A binding site that mixes exposed aliphatic side chains with charged ones poses a double problem: a partner must cover the hydrophobic surface without stranding polar groups away from water. The site studied here, on a FLYWCH-type domain-containing protein from Tubulinosematidae, was of this kind, a largely helical surface bordered by loops.

The target sequence was: MKEELLKLYSLKNRELMVYDEYIYGFDKNNKHNRSWRCKIKGCKGRLYTDYEDKDVIKTVSHDHDPIPLEVAHIMIINKLRGLI

The starting binder, a 117-residue nanobody numbered sequentially along its chain, was: EVQLVESGGGLVQPGGSLRLSCAASGGTSSINVMGWFRQAPGKEREFVAAISLSTGIAAYADSVKGRFTISADNSKNTAYLQMNSLKPEDTAVYYCAKLRGIGRYDWGQGTLVTVSS

In silico complex, binder last:
């Protein structure tokens, strides 16, 4: 787990983004970026990326600690499915 | 209530090996993922490795890939961390963890690993 973006997929094939040991679901395309919402219900954490999902533009802080074991869990599921 | 008992820590020379064990007892969940974290003095706790006890598939932090191997014995609810090619920067208290839910872990007491000449 490091400072790079890692795109993963949920069991329903929705885009997930892992960054800095947090998990985000895709929110929307904005005029100048793409926004992502923390998967933890009620968390204010956000991630903004360029349209190619290659660079982080900015982040909004989470109200909880990093979730690295959950990240590992979703990585394992994606690996089992052949997606990474 | 889940209890996690670690063992296998100790003092080892650079380039040496250690094997850590973590046995889980008590409650279970449908998510059967266990892992190891470590915390060096003055640093934040960091993820090391995790494994699904159901599938045997593992994930690793970049810093330990190729040197550490996580494995599991599902019949004993036990995870193992084989640590090879140890370096002084691997010195830390190693904690076993079991995923219970999002943001919810059960933790072991920790076992000290010291890598020093």
């Amino acid at each position: 787990m490091k400072e790079e973006l890692l795109k993963l997929y949920s069991l329903k094939n929705r885009e997930l983004m892992v960054y800095d040991e947090y998990i985000y679901g895709f929110d929307k395309n904005n005029k100048h970026n793409r926004s992502w919402r923390c998967k933890i219900k009620g968390c204010k954490g956000r991630l903004y990326t360029d349209y190619e999902d290659k660079d982080v533009i900015k982040t909004v802080s989470h109200d909880h600690d990093p979730i690295p074991l959950e990240v590992a869990h979703i990585m394992i599921i994606n690996k089992l499915r052949g997606l990474i | 209530e889940v209890q996690l008992v670690e063992s296998g820590g100790g003092l080892v020379q650079p380039g040496g090996s250690l094997r850590l064990s973590c046995a889980a007892s008590g409650g279970t969940s449908s998510i059967n993922v266990m892992g190891w974290f470590r915390q060096a003095p003055g640093k934040e706790r960091e993820f090391v490795a995790a494994i699904s006890l159901s599938t045997g598939i593992a994930a690793y932090a970049d810093s330990v890939k190729g040197r550490f191997t996580i494995s599991a014995d599902n019949s004993k609810n036990t995870a193992y961390l084989q640590m090879n090619s140890l370096k002084p920067e691997d010195t830390a208290v190693y904690y076993c963890a079991k995923l219970r839910g999002i943001g919810r872990y059960d933790w072991g007491q920790g076992t000290l690993v010291t890598v020093s000449s």

All structures and outcomes were computed from modelled complexes, and none was measured. In the starting model, the binder's CDR3 lay around target L69 and E70, its CDR2 faced target I76 and L80, and its framework residues F37 and F47 rested against target P68.

Round 1 tested I51L/Y105N. Binder I51 grazed target I76, while Y105 lay against target L69 and E70, hydrogen bonding to E70 and the L69 backbone. The variant was predicted to bind less avidly than the running best, then the starting design. It could not be placed reliably, perhaps because asparagine lacks tyrosine's ring and reach.

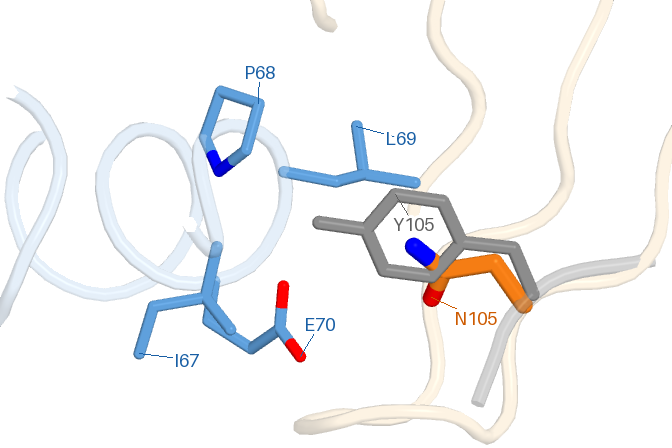
Y105N laid onto the earlier pose, with the old side chain gray, the new one orange and target I67, P68, L69 and E70 blue. Each close-up shows one of several predicted models, with close polar atoms joined by dashes; the description keeps to bonds found in a majority of the models.

Round 2 introduced A97T/G103V. A97 had marginal contact with target L69, and the G103 backbone hydrogen bonded to target E70. Predicted binding went down. No dependable complex emerged, but a branched side chain may have restricted a loop that relied on glycine's flexibility.

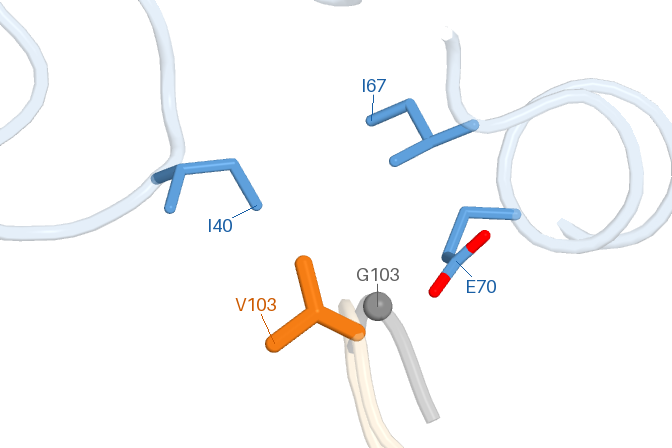
G103V beside target I40, I67 and E70.

In round 3, A50F/Y105W replaced an alanine skimming target L69, A72 and I76, and the tyrosine bonded to target L69 and E70. Relative to the running best, the variant was expected to bind worse. Its placement was uncertain. Tryptophan lacks tyrosine's hydroxyl, and either enlarged side chain could have crowded the helix.

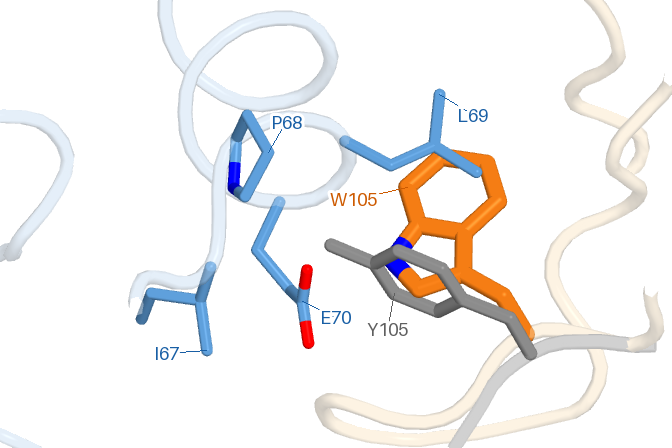
Y105W laid onto the earlier pose, near target L69 and E70.

Round 4 combined K98I/L99E. K98 only brushed target L69, whereas L99 sat against target L69, E70 and H73. This sequence was modelled as binding more loosely, with no settled orientation. A carboxylate at position 99 would plausibly sacrifice hydrophobic contact and repel target E70.

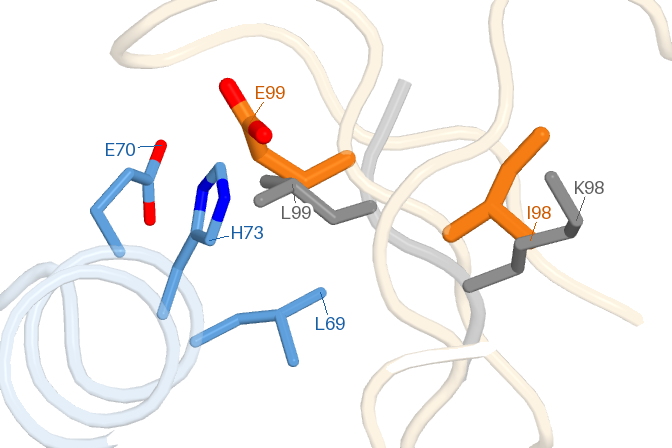
K98I/L99E with target L69, E70 and H73.

Round 5, S52P/G103K, altered a serine touching target I76 and the glycine bonded to target E70. Against the running best, the variant lost on predicted affinity. No trustworthy structure showed whether the lysine could pair with that glutamate, and either proline's rigidity or the loss of glycine might have distorted a loop.

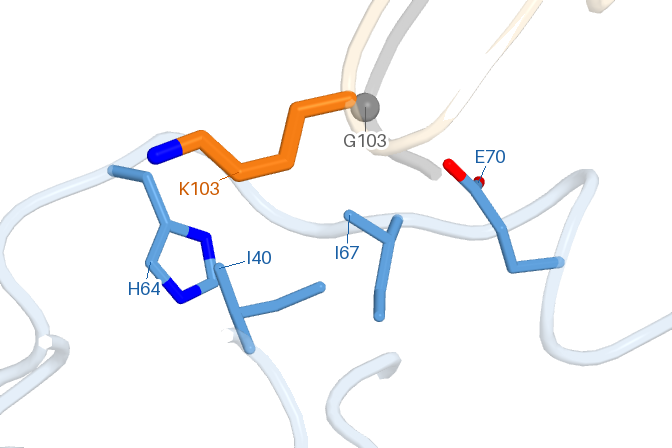
G103K among target I40, H64, I67 and E70.

Round 6 paired L99E/G103V, at two residues that both contacted target E70. The variant was predicted to bind less avidly than the running best, and its contacts could not be assigned. The charge and backbone penalties proposed earlier may both have applied.

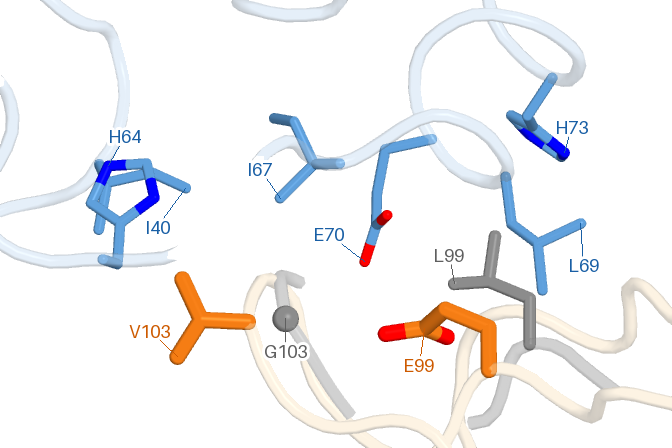
L99E/G103V with target I67, L69, E70 and H73.

Round 7 tested S52T/I57L in CDR2, where S52 touched target I76 and I57 spanned target I76, K79 and L80. Computed binding was about flat, so the changes were not kept. T52 still met I76, and L57 held I76 and L80 but not K79; elsewhere, binder L99 lost target H73. These conservative replacements apparently preserved enough hydrophobic cover.

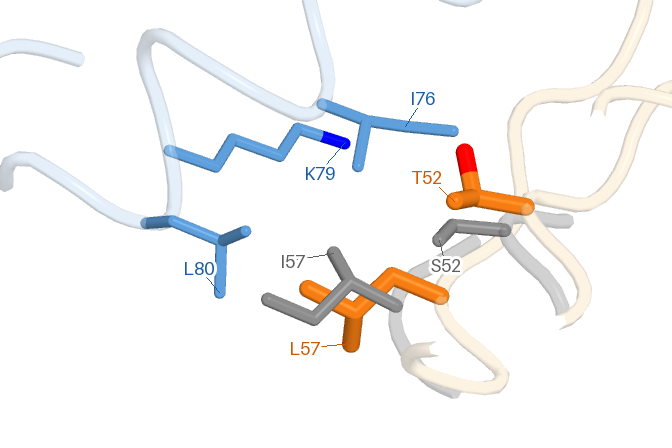
S52T/I57L facing target I76, K79 and L80.

In round 8, I102V/Y105T shortened the isoleucine resting on target I40 and the tyrosine bonded to target L69 and E70. Relative to the running best, it was expected to bind worse. The model gave no secure placement, though threonine was probably too short to reproduce the tyrosine's interactions.

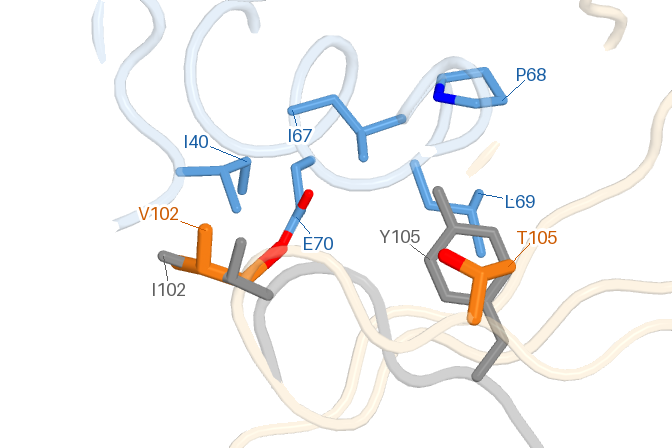
I102V/Y105T near target I40, L69 and E70.

Round 9 introduced G35L/T55Y. G35 scarcely reached target L69, and T55 lay at the edge of target I76 and L80. This sequence was modelled as binding more loosely. Added bulk may have obstructed the fit, but without a credible complex the cause remained unknown.

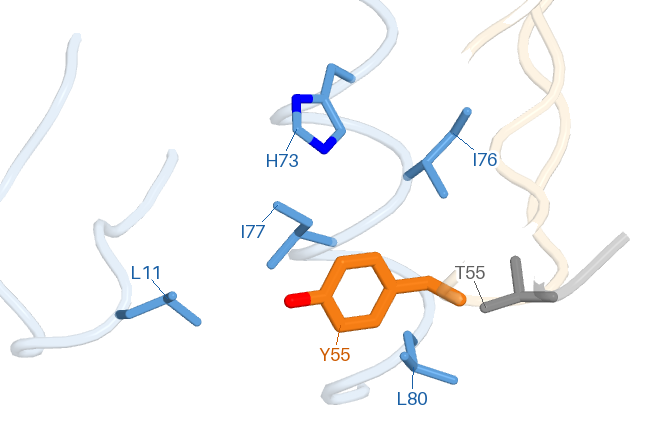
T55Y laid onto the earlier pose, near target I76, I77 and L80.

Round 10, A58F/L99N, changed an alanine grazing target I76 and K79, and the leucine against target L69, E70 and H73. The variant lost on predicted affinity, and its geometry was unresolved. A polar amide probably suited target L69 poorly, although the large phenylalanine could also have contributed.

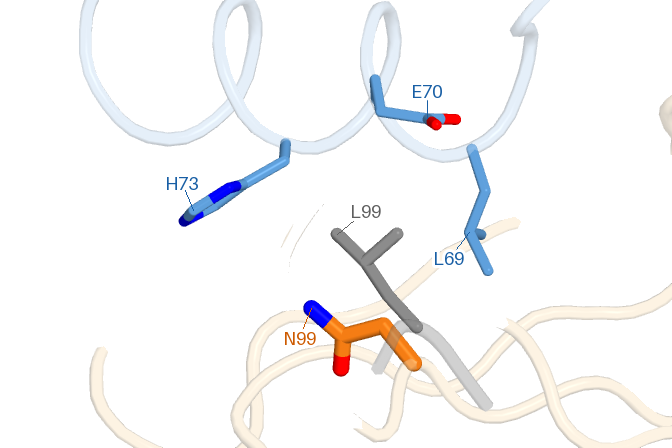
L99N laid onto the earlier pose, with target L69, E70 and H73.

Round 11 combined L99H/Y105R, replacing two side chains that covered target L69 and E70. The variant was predicted to bind less avidly than the running best. No reliable arrangement was found, and any attraction between arginine and target E70 seemingly failed to repay the lost leucine and tyrosine.

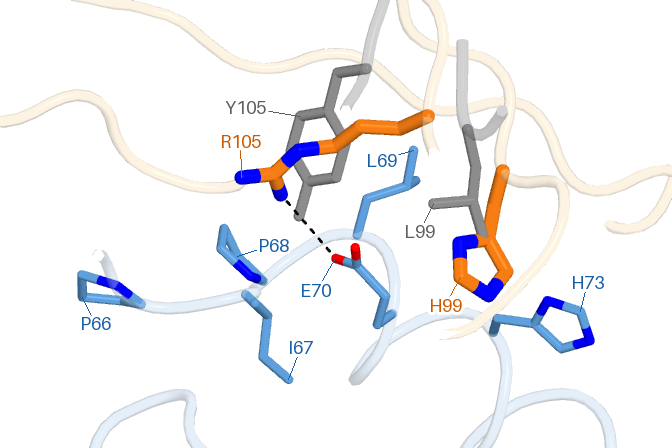
L99H/Y105R around target P68, L69, E70 and H73.

Round 12 tested A59L/I102V, at residues touching target A72 and I40, respectively. Computed binding stayed roughly level, and the starting design remained the running best. L59 added target M75 and V102 retained I40, but binder F47 lost target A72 and binder I57 lost target K79. Gains and losses may have cancelled. The tolerance of valine here suggested that Y105T had been the main liability in round 8.

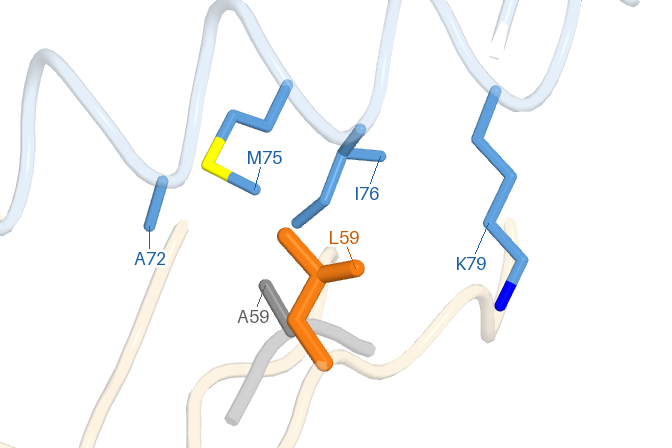
A59L beside target A72, M75, I76 and K79.

In round 14's predecessor position on CDR3, round 13 introduced G35T/L99K. G35 had slight contact with target L69, and L99 met target L69, E70 and H73. Relative to the running best, the variant was expected to bind worse, and it could not be positioned with confidence. Both charges had now fared poorly at position 99, suggesting a need for nonpolar surface, although each had come with a second change.

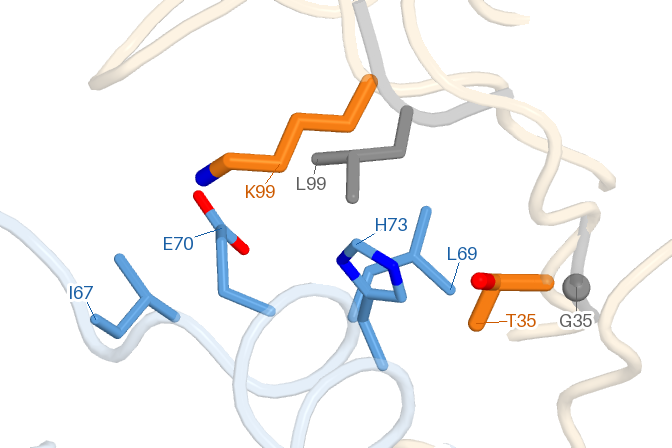
G35T/L99K laid onto the earlier pose, near target L69, E70 and H73.

Round 14 paired A58G/I102F. A58 skimmed target I76 and K79, while I102 rested only on target I40. This sequence was modelled as binding more tightly and became the running best. F102 spread across target I23, K39, I40, I67 and E70, whereas G58 remained peripheral and binder I57 lost target K79. The broad ring probably drove the gain by covering isoleucines and the nonpolar stems of charged side chains, though its effect was not isolated.

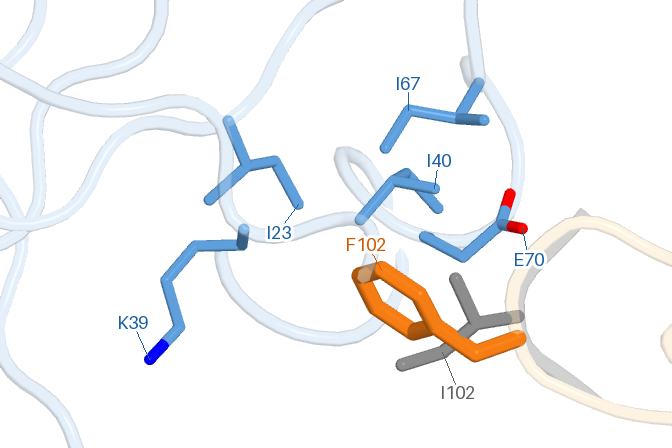
I102F among target I23, K39, I40, I67 and E70.

Round 15 added S52L/K98T to that design. S52 touched target I76, and K98 brushed target L69. Against the running best, the variant won on predicted affinity by a large margin and was carried forward. L52 engaged target H73, I76 and I77, while T98 stayed marginal. Leucine plausibly bridged neighbouring helical turns that serine and threonine could not span, although an indirect benefit from K98T remained possible.

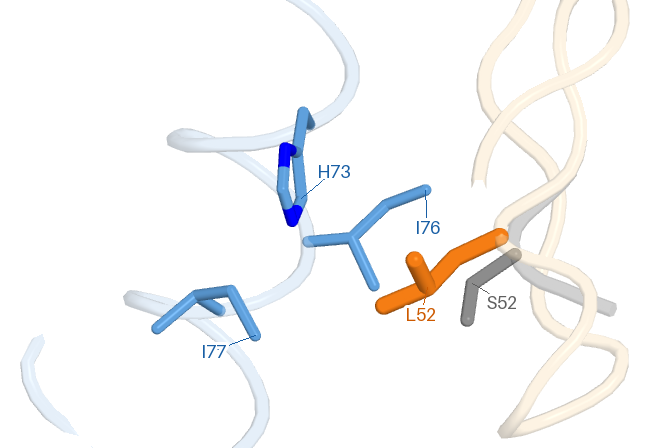
S52L facing target H73, I76 and I77.

Round 16 tested L99V/G101S. L99 by then lay against target L69 and E70, and G101 hardly reached E70. The variant was predicted to bind more avidly than the running best and replaced it. Both new residues kept the same partners, so the contacts did not explain the gain. Valine did preserve the nonpolar character missing from the earlier replacements at position 99.

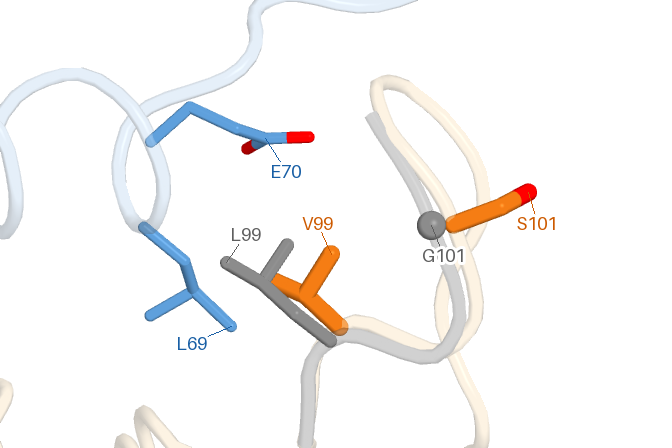
L99V/G101S with target L69 and E70.

Round 17 introduced S101Y/G103A. S101 grazed target E70, to which the G103 backbone was hydrogen bonded. Predicted binding fell sharply, and the changes were discarded. A103 kept the hydrogen bond and touched target H64, and Y101 remained peripheral; binder Y105 gained target P68, while binder F47 lost target L69. These modest shifts did not account for so large a loss. Strain from replacing glycine would fit the earlier results at position 103, but the bulky tyrosine could also have been responsible.

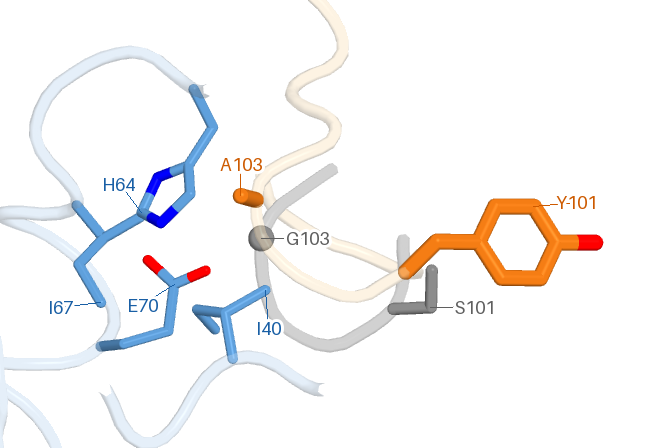
S101Y/G103A near target I40, H64, I67 and E70.

The best design overall came from round 16. It carried S52L/A58G/K98T/L99V/G101S/I102F, had a confidently modelled interface, and was predicted to bind far better than the start.

Its sequence was: EVQLVESGGGLVQPGGSLRLSCAASGGTSSINVMGWFRQAPGKEREFVAAILLSTGIGAYADSVKGRFTISADNSKNTAYLQMNSLKPEDTAVYYCATVRSFGRYDWGQGTLVTVSS

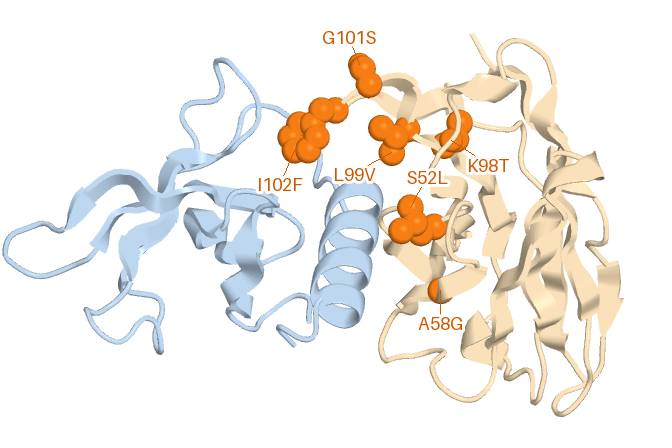
The final complex, with the target pale blue, the binder pale orange and the side chains that differ from the start as orange spheres.

Taken together, the predictions favored broad hydrophobic cover around a few specific hydrogen bonds. Binder V33, F37, F47, V99 and Y105 surrounded target L69, while the G103 backbone and Y105 supplied polar partners for target E70. Binder Y105 and D62 also bonded to the backbones of target L69 and M1, respectively. The preferred designs placed an aromatic ring at binder position 102, against target I40 and I67, and a leucine at position 52, across target H73, I76 and I77. Binder T55, I57 and A59 extended this cover along the helix.

The predictions also favored keeping an aliphatic residue at binder position 99, glycine at 103 and tyrosine at 105. They argued against polar or charged side chains at 99, and against installing a positive charge at any of these three positions merely because target E70 lay nearby. Because every change was tested in a pair, these preferences remained inferences from the pattern across rounds.